Biochemist: The target is an aspartyl protease from an unclassified Nitrososphaerota, possibly just one domain of it: MVMAMPLKMRGDTFFVECKLGGANKLDLLGVIDSGSSVSFLSETACERAKLKYKGSENKFMCIHGKGHRKIDARCYRGVIVVGTKAGSGTVYALDVRPTVNGMRVDAVLGRDILRHFRVTLDWREGTGWLEE

The starting nanobody, numbered sequentially like the target, is: QVKLQQSGGGLVQPGGSLRLSCAASESTDEFFPMGWYRQAPGNQRELVATIIYGGITNYADSVKGRFTISRDNAKNTVYLQMNNLEPGDTAVYYCNLRILGLDGRVDHYWGQGTQVTVSS

This is the structural model for those sequences.
């Protein structure tokens, strides 16, 4: 059976429930962002999950077609879970929790995660899926 | 560091039952696939059963209906219940944990192995 995670649309943006694992486990709301090469978590989520801090890296962000922005991203070791699929590794943190179309999110899911799914975004029907 | 500690096994007559256990060491291990493999002398290690996060299971054809894999996330432990054992089930059984990296790497961790012998 193919595992499929439904996406929810608000405005022109798709969202998914995911989990973050460290010493604590959290349920988070994430935004689907195929325009980003990497995924980001809120600093608050990283702290609440008690992820292991790994230092900082300079990153350029390309979010929503705004070109590159230089940030000092804090890095953590953690596990991101979408549906039944999980990935372990270095995650990058943002200083703030973004608000996207009125939804406050703790995760931005970029291509580093999305490439592992068949991603369906259907604005006409207001539906979407991440399929394994 | 991930560690897998196995228990169970032993000698049993045909038709008998055994339960194997495998405890994982990290709380986040529950999110990754675990399974049981077995290896008889002179053979390659073969898949017996797997369980993924969310409880979906898969079994080798030779054990379907006789073996059941289960997972207790509170104990961070996976079990293999083996019923109606046959001499062909004789092997060393290995627990496996597959940790998938965000970079696409797959790391396999193995338990120490436990002998199951089915003999009259």
């Amino acid at each position: 059976m193919v595992m499929a995670m439904p996406l929810k649309m608000r405005g022109d943006t798709f969202f998914v429930e995911c989990k973050l694992g460290g010493a604590n486990k959290l349920d988070l709301l994430g935004v689907i962002d195929s325009g980003s090469s990497v995924s980001f978590l809120s600093e608050t989520a990283c702290e609440r999950a008690k992820l292991k801090y790994k230092g900082s890296e300079n990153k350029f962000m390309c979010i929503h077609g705004k070109g590159h922005r230089k940030i000092d991203a804090r890095c953590y070791r953690g596990v991101i879970v979408v549906g039944t699929k999980a990935g372990s590794g270095t995650v990058y943190a943002l200083d703030v929790r973004p608000t996207v179309n009125g939804m406050r999110v703790d995760a931005v899911l970029g291509r580093d995660i999305l490439r592992h799914f068949r991603v369906t975004l259907d604005w006409r029907e207001g539906t979407g899926w991440l399929e394994e | 560091q991930v560690k897998l500690q196995q228990s169970g096994g032993g000698l049993v007559q045909p038709g008998g039952s055994l339960r194997l256990s495998c405890a994982a060491s990290e709380s986040t291990d529950e999110f990754f696939p675990m399974g049981w493999y077995r290896q008889a002398p002179g053979n390659q290690r073969e898949l017996v059963a797997t369980i993924i996060y969310g409880g979906i299971t898969n079994y080798a054809d030779s054990v379907k209906g006789r073996f059941t894999i289960s997972r207790d996330n509170a104990k961070n432990t996976v079990y293999l219940q083996m019923n109606n054992l046959e001499p062909g089930d004789t092997a060393v059984y290995y627990c496996n944990l597959r940790i998938l990296g965000l970079d696409g790497r797959v790391d396999h961790y193995w338990g120490q192995g436990t002998q199951v012998t089915v003999s009259s």

Structural biologist: All structures and binding changes here are computed predictions, not measurements.

Biochemist: What do the nanobody edits T28->I, Y53->V, G54->L and G104->D do to the strength of the complex?

Structural biologist: They weaken it greatly in the prediction. In the parent sequence, T28 in CDR1 rests on target G21, G22 and V79, and Y53 in CDR2 lies against target K19 and V81. The two glycines contribute little contact. Valine may lack tyrosine's reach, but no reliable pose emerges to show which edit matters.

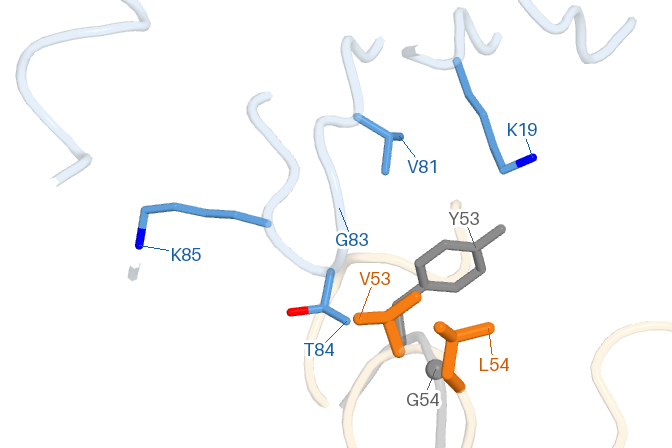
Y53->V and G54->L overlaid on the parent pose near target K19, V81 and T84, with old side chains gray, new ones orange and target residues blue. Dashes in these pictures mark polar contacts in a single prediction; only those that persist from model to model count as bonds in the text.

Biochemist: How do F32->V, Y53->E, L100->I and L102->I look for binding?

Structural biologist: Poor; predicted binding deteriorates sharply, with no dependable placement. In the parent, F32 covers target V79 and A86 through S88, while L100 and L102 in CDR3 form backbone hydrogen bonds with target S88. Losing two aromatic rings could strip away packing along these target strands.

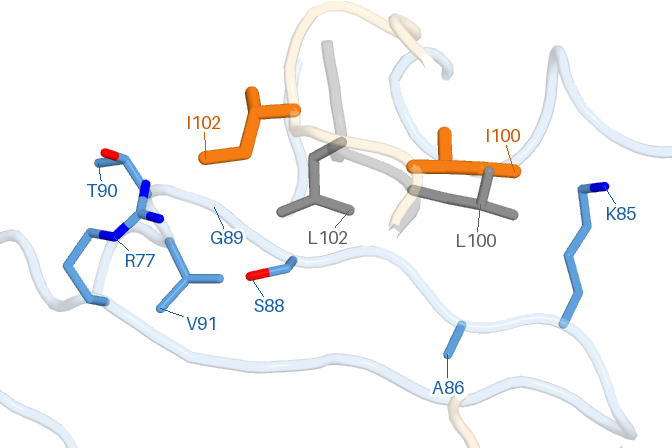
L102->I and L100->I overlaid on the parent pose near target A86, S88 and G89.

Biochemist: What happens to affinity with S27->Q and L102->T?

Structural biologist: Predicted affinity falls steeply. S27 hydrogen-bonds to target loop residues G22 and K25, and L102 lies along target G87 through G89. Smaller, more polar threonine may cover that stretch poorly, though the variant's position is too uncertain to tell.

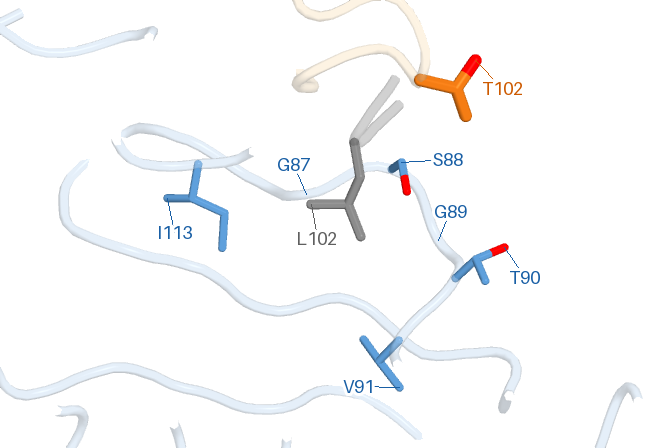
L102->T beside target G87, S88 and G89.

Biochemist: Suppose I say E30->R and L100->R impair recognition. True?

Structural biologist: True, and severely, according to the prediction. E30 forms a salt bridge with target K25, so arginine could turn attraction into repulsion. R100 adds a long, charged side chain where the backbone meets target S88. Without a credible pose, neither can be singled out.

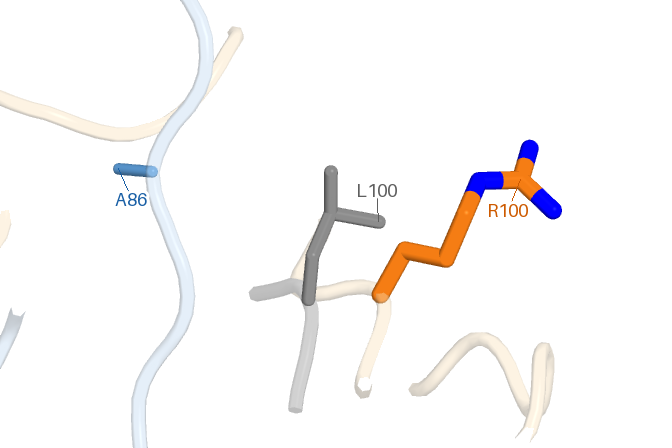
L100->R overlaid on the parent pose near target A86.

Biochemist: What do T28->I, I99->L, L100->T and L102->W do to the complex?

Structural biologist: They are predicted to strengthen it. W102 gives up leucine's bond to target S88 and reaches into a largely hydrophobic patch lined by target I80, V82, K85, A86, G87, I113, H116 and F117. It also hydrogen-bonds to the target's I80 backbone and to H116. Tryptophan plausibly suits this site by combining a broad ring with an NH donor.

T100 keeps the backbone bond to target S88 and adds a bond to the target's A86 backbone. L99 now leans on target S88, I28 keeps threonine's contacts, and I56 leaves target M3. W102 changes the most contacts, but the gain belongs to the four edits together, and all carry into the new parent sequence.

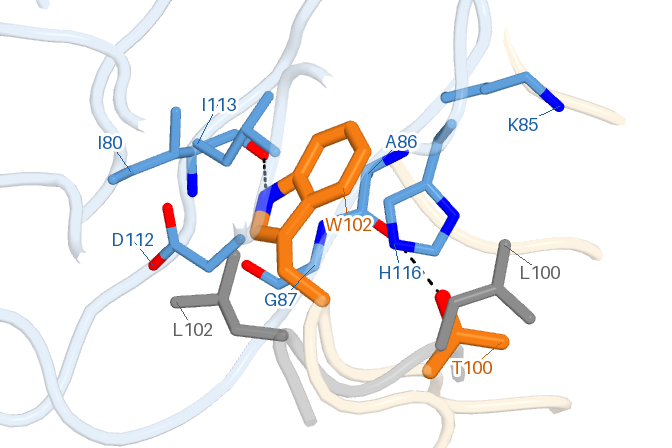
L102->W and L100->T among target I80, A86, I113 and H116.

Biochemist: How does the pair F32->Y and T100->L look?

Structural biologist: Very poor; modelled binding deteriorates and no pose is trustworthy. Leucine lacks the hydroxyl that T100 offers to target A86, while tyrosine brings a hydroxyl toward F32's mostly nonpolar contacts around target V79. Either could be costly.

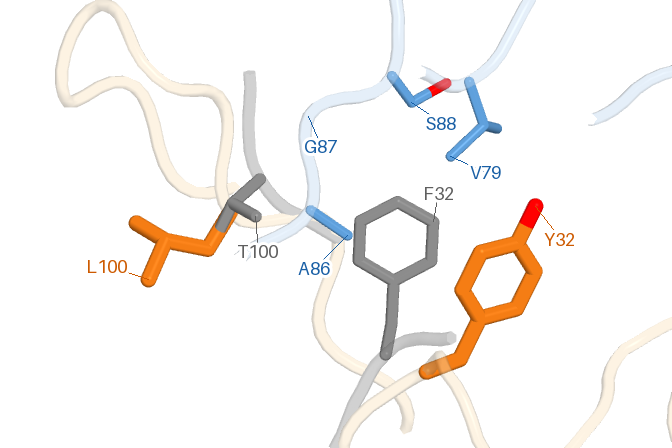
F32->Y and T100->L overlaid on the parent pose near target V79, A86 and S88.

Biochemist: And what do F32->A and L99->N do to affinity?

Structural biologist: They greatly reduce predicted affinity. Alanine removes the ring spanning target V79 and A86 through S88, and asparagine puts a polar group where leucine meets target S88. Lost packing is a reasonable guess, although the complex is not modelled convincingly.

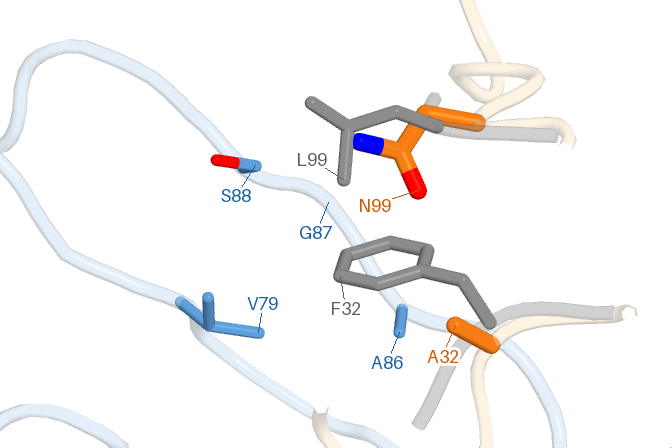
F32->A and L99->N overlaid on the parent pose near target V79, G87 and S88.

Biochemist: D29->F and E30->D would impair recognition. True?

Structural biologist: Not true; predicted recognition improves greatly. Position 29 has no consistent target contact before or after, and shortening residue 30 ends its contact with target K25.

Around them, E26 gains target A23, I28 gains target K25, and F31 trades target K25 and V79 for K19. T100 loses its bond to target A86. CDR1 may settle into a better shape, but the contacts do not explain so large a gain. Both edits join the parent sequence.

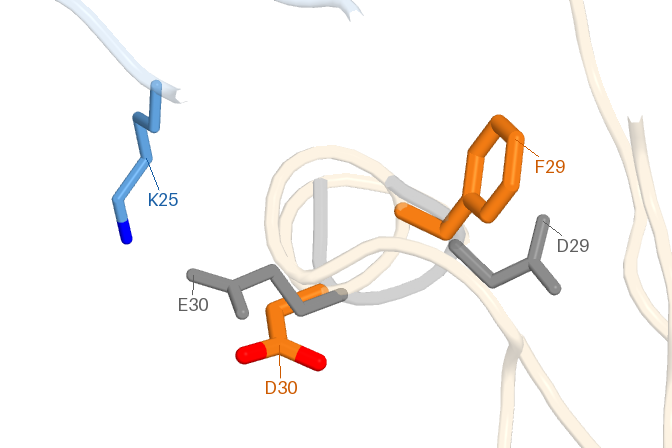
E30->D and D29->F near target K25.

Biochemist: What do I28->Y, F32->Y, T100->S and G101->A do to the strength of the complex?

Structural biologist: They weaken the modelled complex considerably. Y28 adds target K19, L20 and V81 to isoleucine's contacts, and bonds to the L20 backbone. Y32 bonds to the target's S88 backbone, but of phenylalanine's packing partners it retains only A86. S100 and A101 change little. The new hydrogen bonds may not repay the packing lost at position 32.

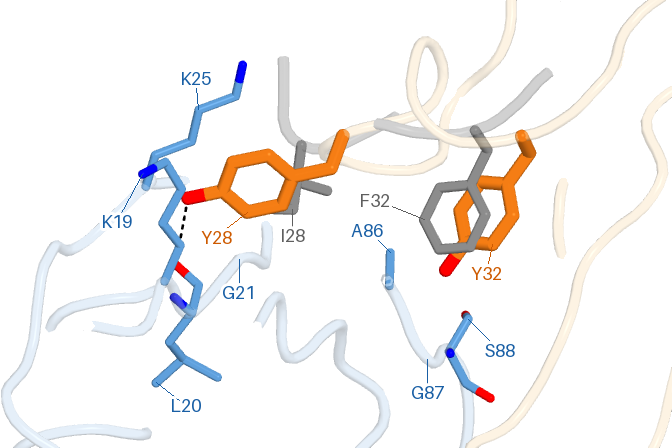
I28->Y and F32->Y near target L20, K25, A86 and S88.

Biochemist: How do I28->V and T100->L look for binding?

Structural biologist: Poor, with a large predicted decline. Shorter V28 holds target G21 and V79 but misses K25. L100 preserves the backbone bond to target S88, while E26 loses target A23 and F32 loses target S88. Small changes in side-chain shape seem to loosen neighboring contacts too.

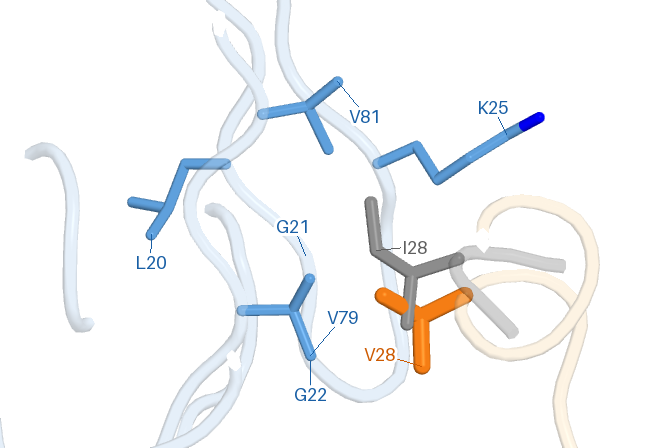
I28->V beside target G21, K25 and V79.

Biochemist: What happens to affinity with I28->T, L99->I, T100->L and W102->L?

Structural biologist: It drops heavily in the prediction, with no reliable pose. These edits restore four starting residues, so F29 and D30 appear insufficient without the earlier set. Leucine at 102 cannot supply tryptophan's side-chain bond to target I80, and probably reaches less of the patch around target I113 and F117.

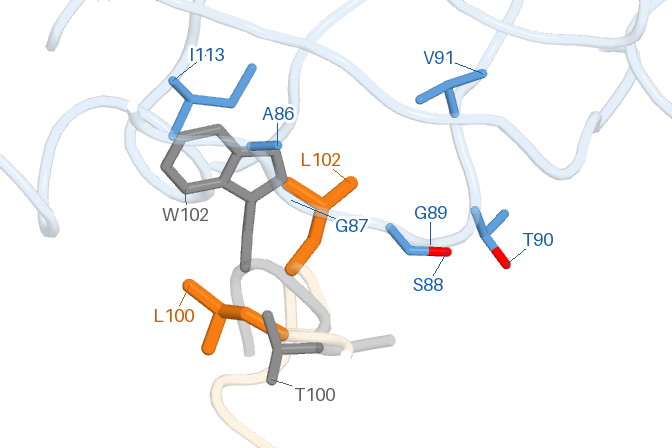
W102->L and T100->L near target A86, S88 and I113.

Biochemist: Is it true that G101->Q and W102->F would impair recognition?

Structural biologist: True; predicted recognition is much worse. F102 occupies the same patch, but the hydrogen bonds to target I80 and H116 give way to backbone bonds with target K85 and A86. Q101, like glycine, only grazes the target. The nanobody shifts, S27 gains bonds to the target's G22 to K25 loop, and F32 loses target G87 and S88. An aromatic ring alone may not be enough, although glutamine could also distort CDR3.

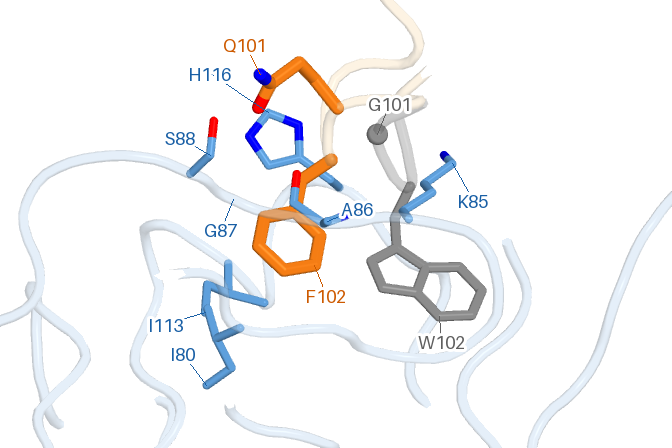
W102->F and G101->Q near target I80, A86 and H116, with the parent overlaid on the variant's pose.

Biochemist: What do L99->G, T100->L, R105->E and H108->D do to the complex?

Structural biologist: They weaken it markedly in the model, leaving its arrangement uncertain. L99 and T100 both engage target S88, and glycine removes a side chain while adding flexibility. R105 and H108 have no lasting target contacts, so any effect of the added negative charge is unexplained.

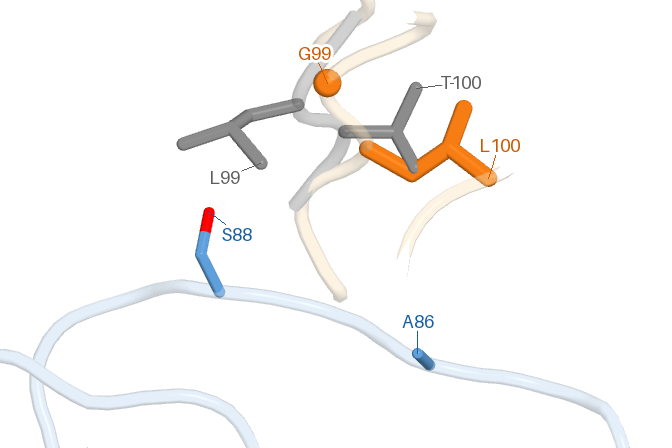
T100->L and L99->G near target A86 and S88.

Biochemist: How about binding with F32->I and Y53->G?

Structural biologist: Poor; computed binding falls a long way, and no clear pose remains. Branched isoleucine may not reproduce F32's flat cover over target V79 and A86 through S88. Glycine removes the Y53 ring, which in this parent rests on target T84.

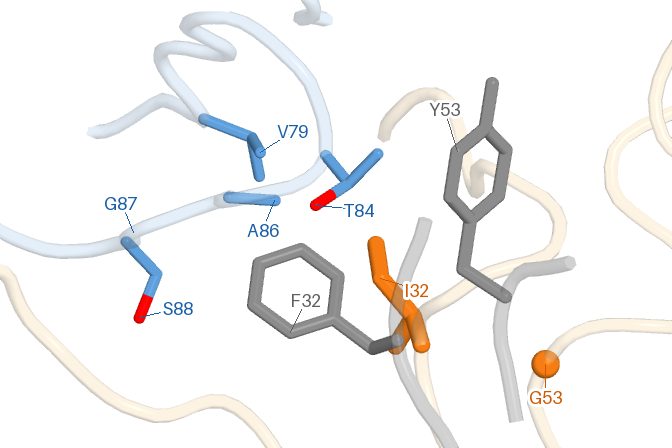
F32->I and Y53->G near target V79, T84 and G87.

Biochemist: What do S27->G, I28->V, F31->L and L99->W do to affinity?

Structural biologist: They reduce predicted affinity substantially. V28 touches only target G22, losing G21, K25 and V79, while L31 trades target K19 for K25 and V79. W99 adds target V79 and a hydrogen bond to S88. G27 bonds to target K25, and D30 forms a salt bridge with it. However, E26 loses target A23 and F32 loses target S88. The new polar contacts apparently cannot offset the rearranged packing.

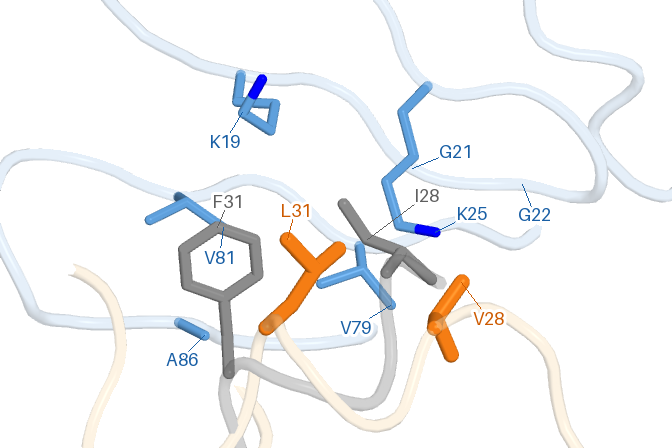
I28->V and F31->L near target K19, G21, K25 and V79.

Biochemist: Which design comes out best overall?

Structural biologist: The variant carrying T28->I, D29->F, E30->D, I99->L, L100->T and L102->W. It is predicted to bind far better than the start, with moderate confidence in its interface.

Its sequence is: QVKLQQSGGGLVQPGGSLRLSCAASESIFDFFPMGWYRQAPGNQRELVATIIYGGITNYADSVKGRFTISRDNAKNTVYLQMNNLEPGDTAVYYCNLRLTGWDGRVDHYWGQGTQVTVSS

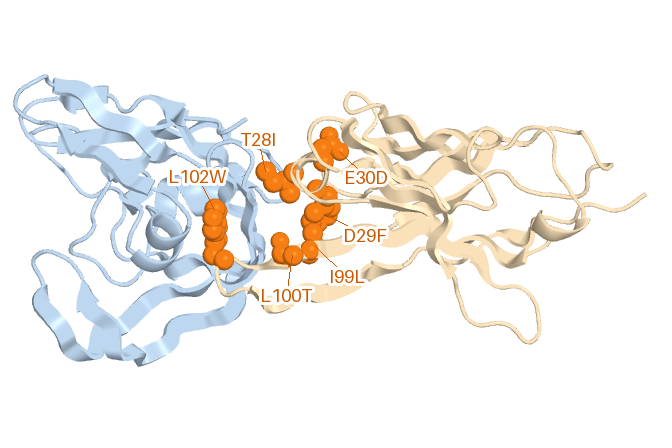
The whole final complex, with the target pale blue, the nanobody pale orange and side chains that differ from the start as orange spheres.

Biochemist: What does this target want from a binder?

Structural biologist: The predictions favor nonpolar packing across its strands, secured by a few hydrogen bonds to its backbone. In CDR3, that means tryptophan at 102 between target I80, V82, I113, H116 and F117, with leucine at 99 and threonine at 100 against target S88.

In CDR1, they favor isoleucine at 28 on target G21, K25 and V79, phenylalanine at 31 on target K19 and V81, and phenylalanine at 32 across target V79 and A86 through S88. E26 meets the target's G22 and A23, and Y53 in CDR2 meets its T84. The F29 and D30 pair helps without steady contact.

The predictions argue against replacing F32, Y53 or W102, changing I28 to valine or tyrosine, returning position 100 to leucine, or trading packing for extra polar contacts. Every variant combines several edits, so these single-position preferences remain inferences.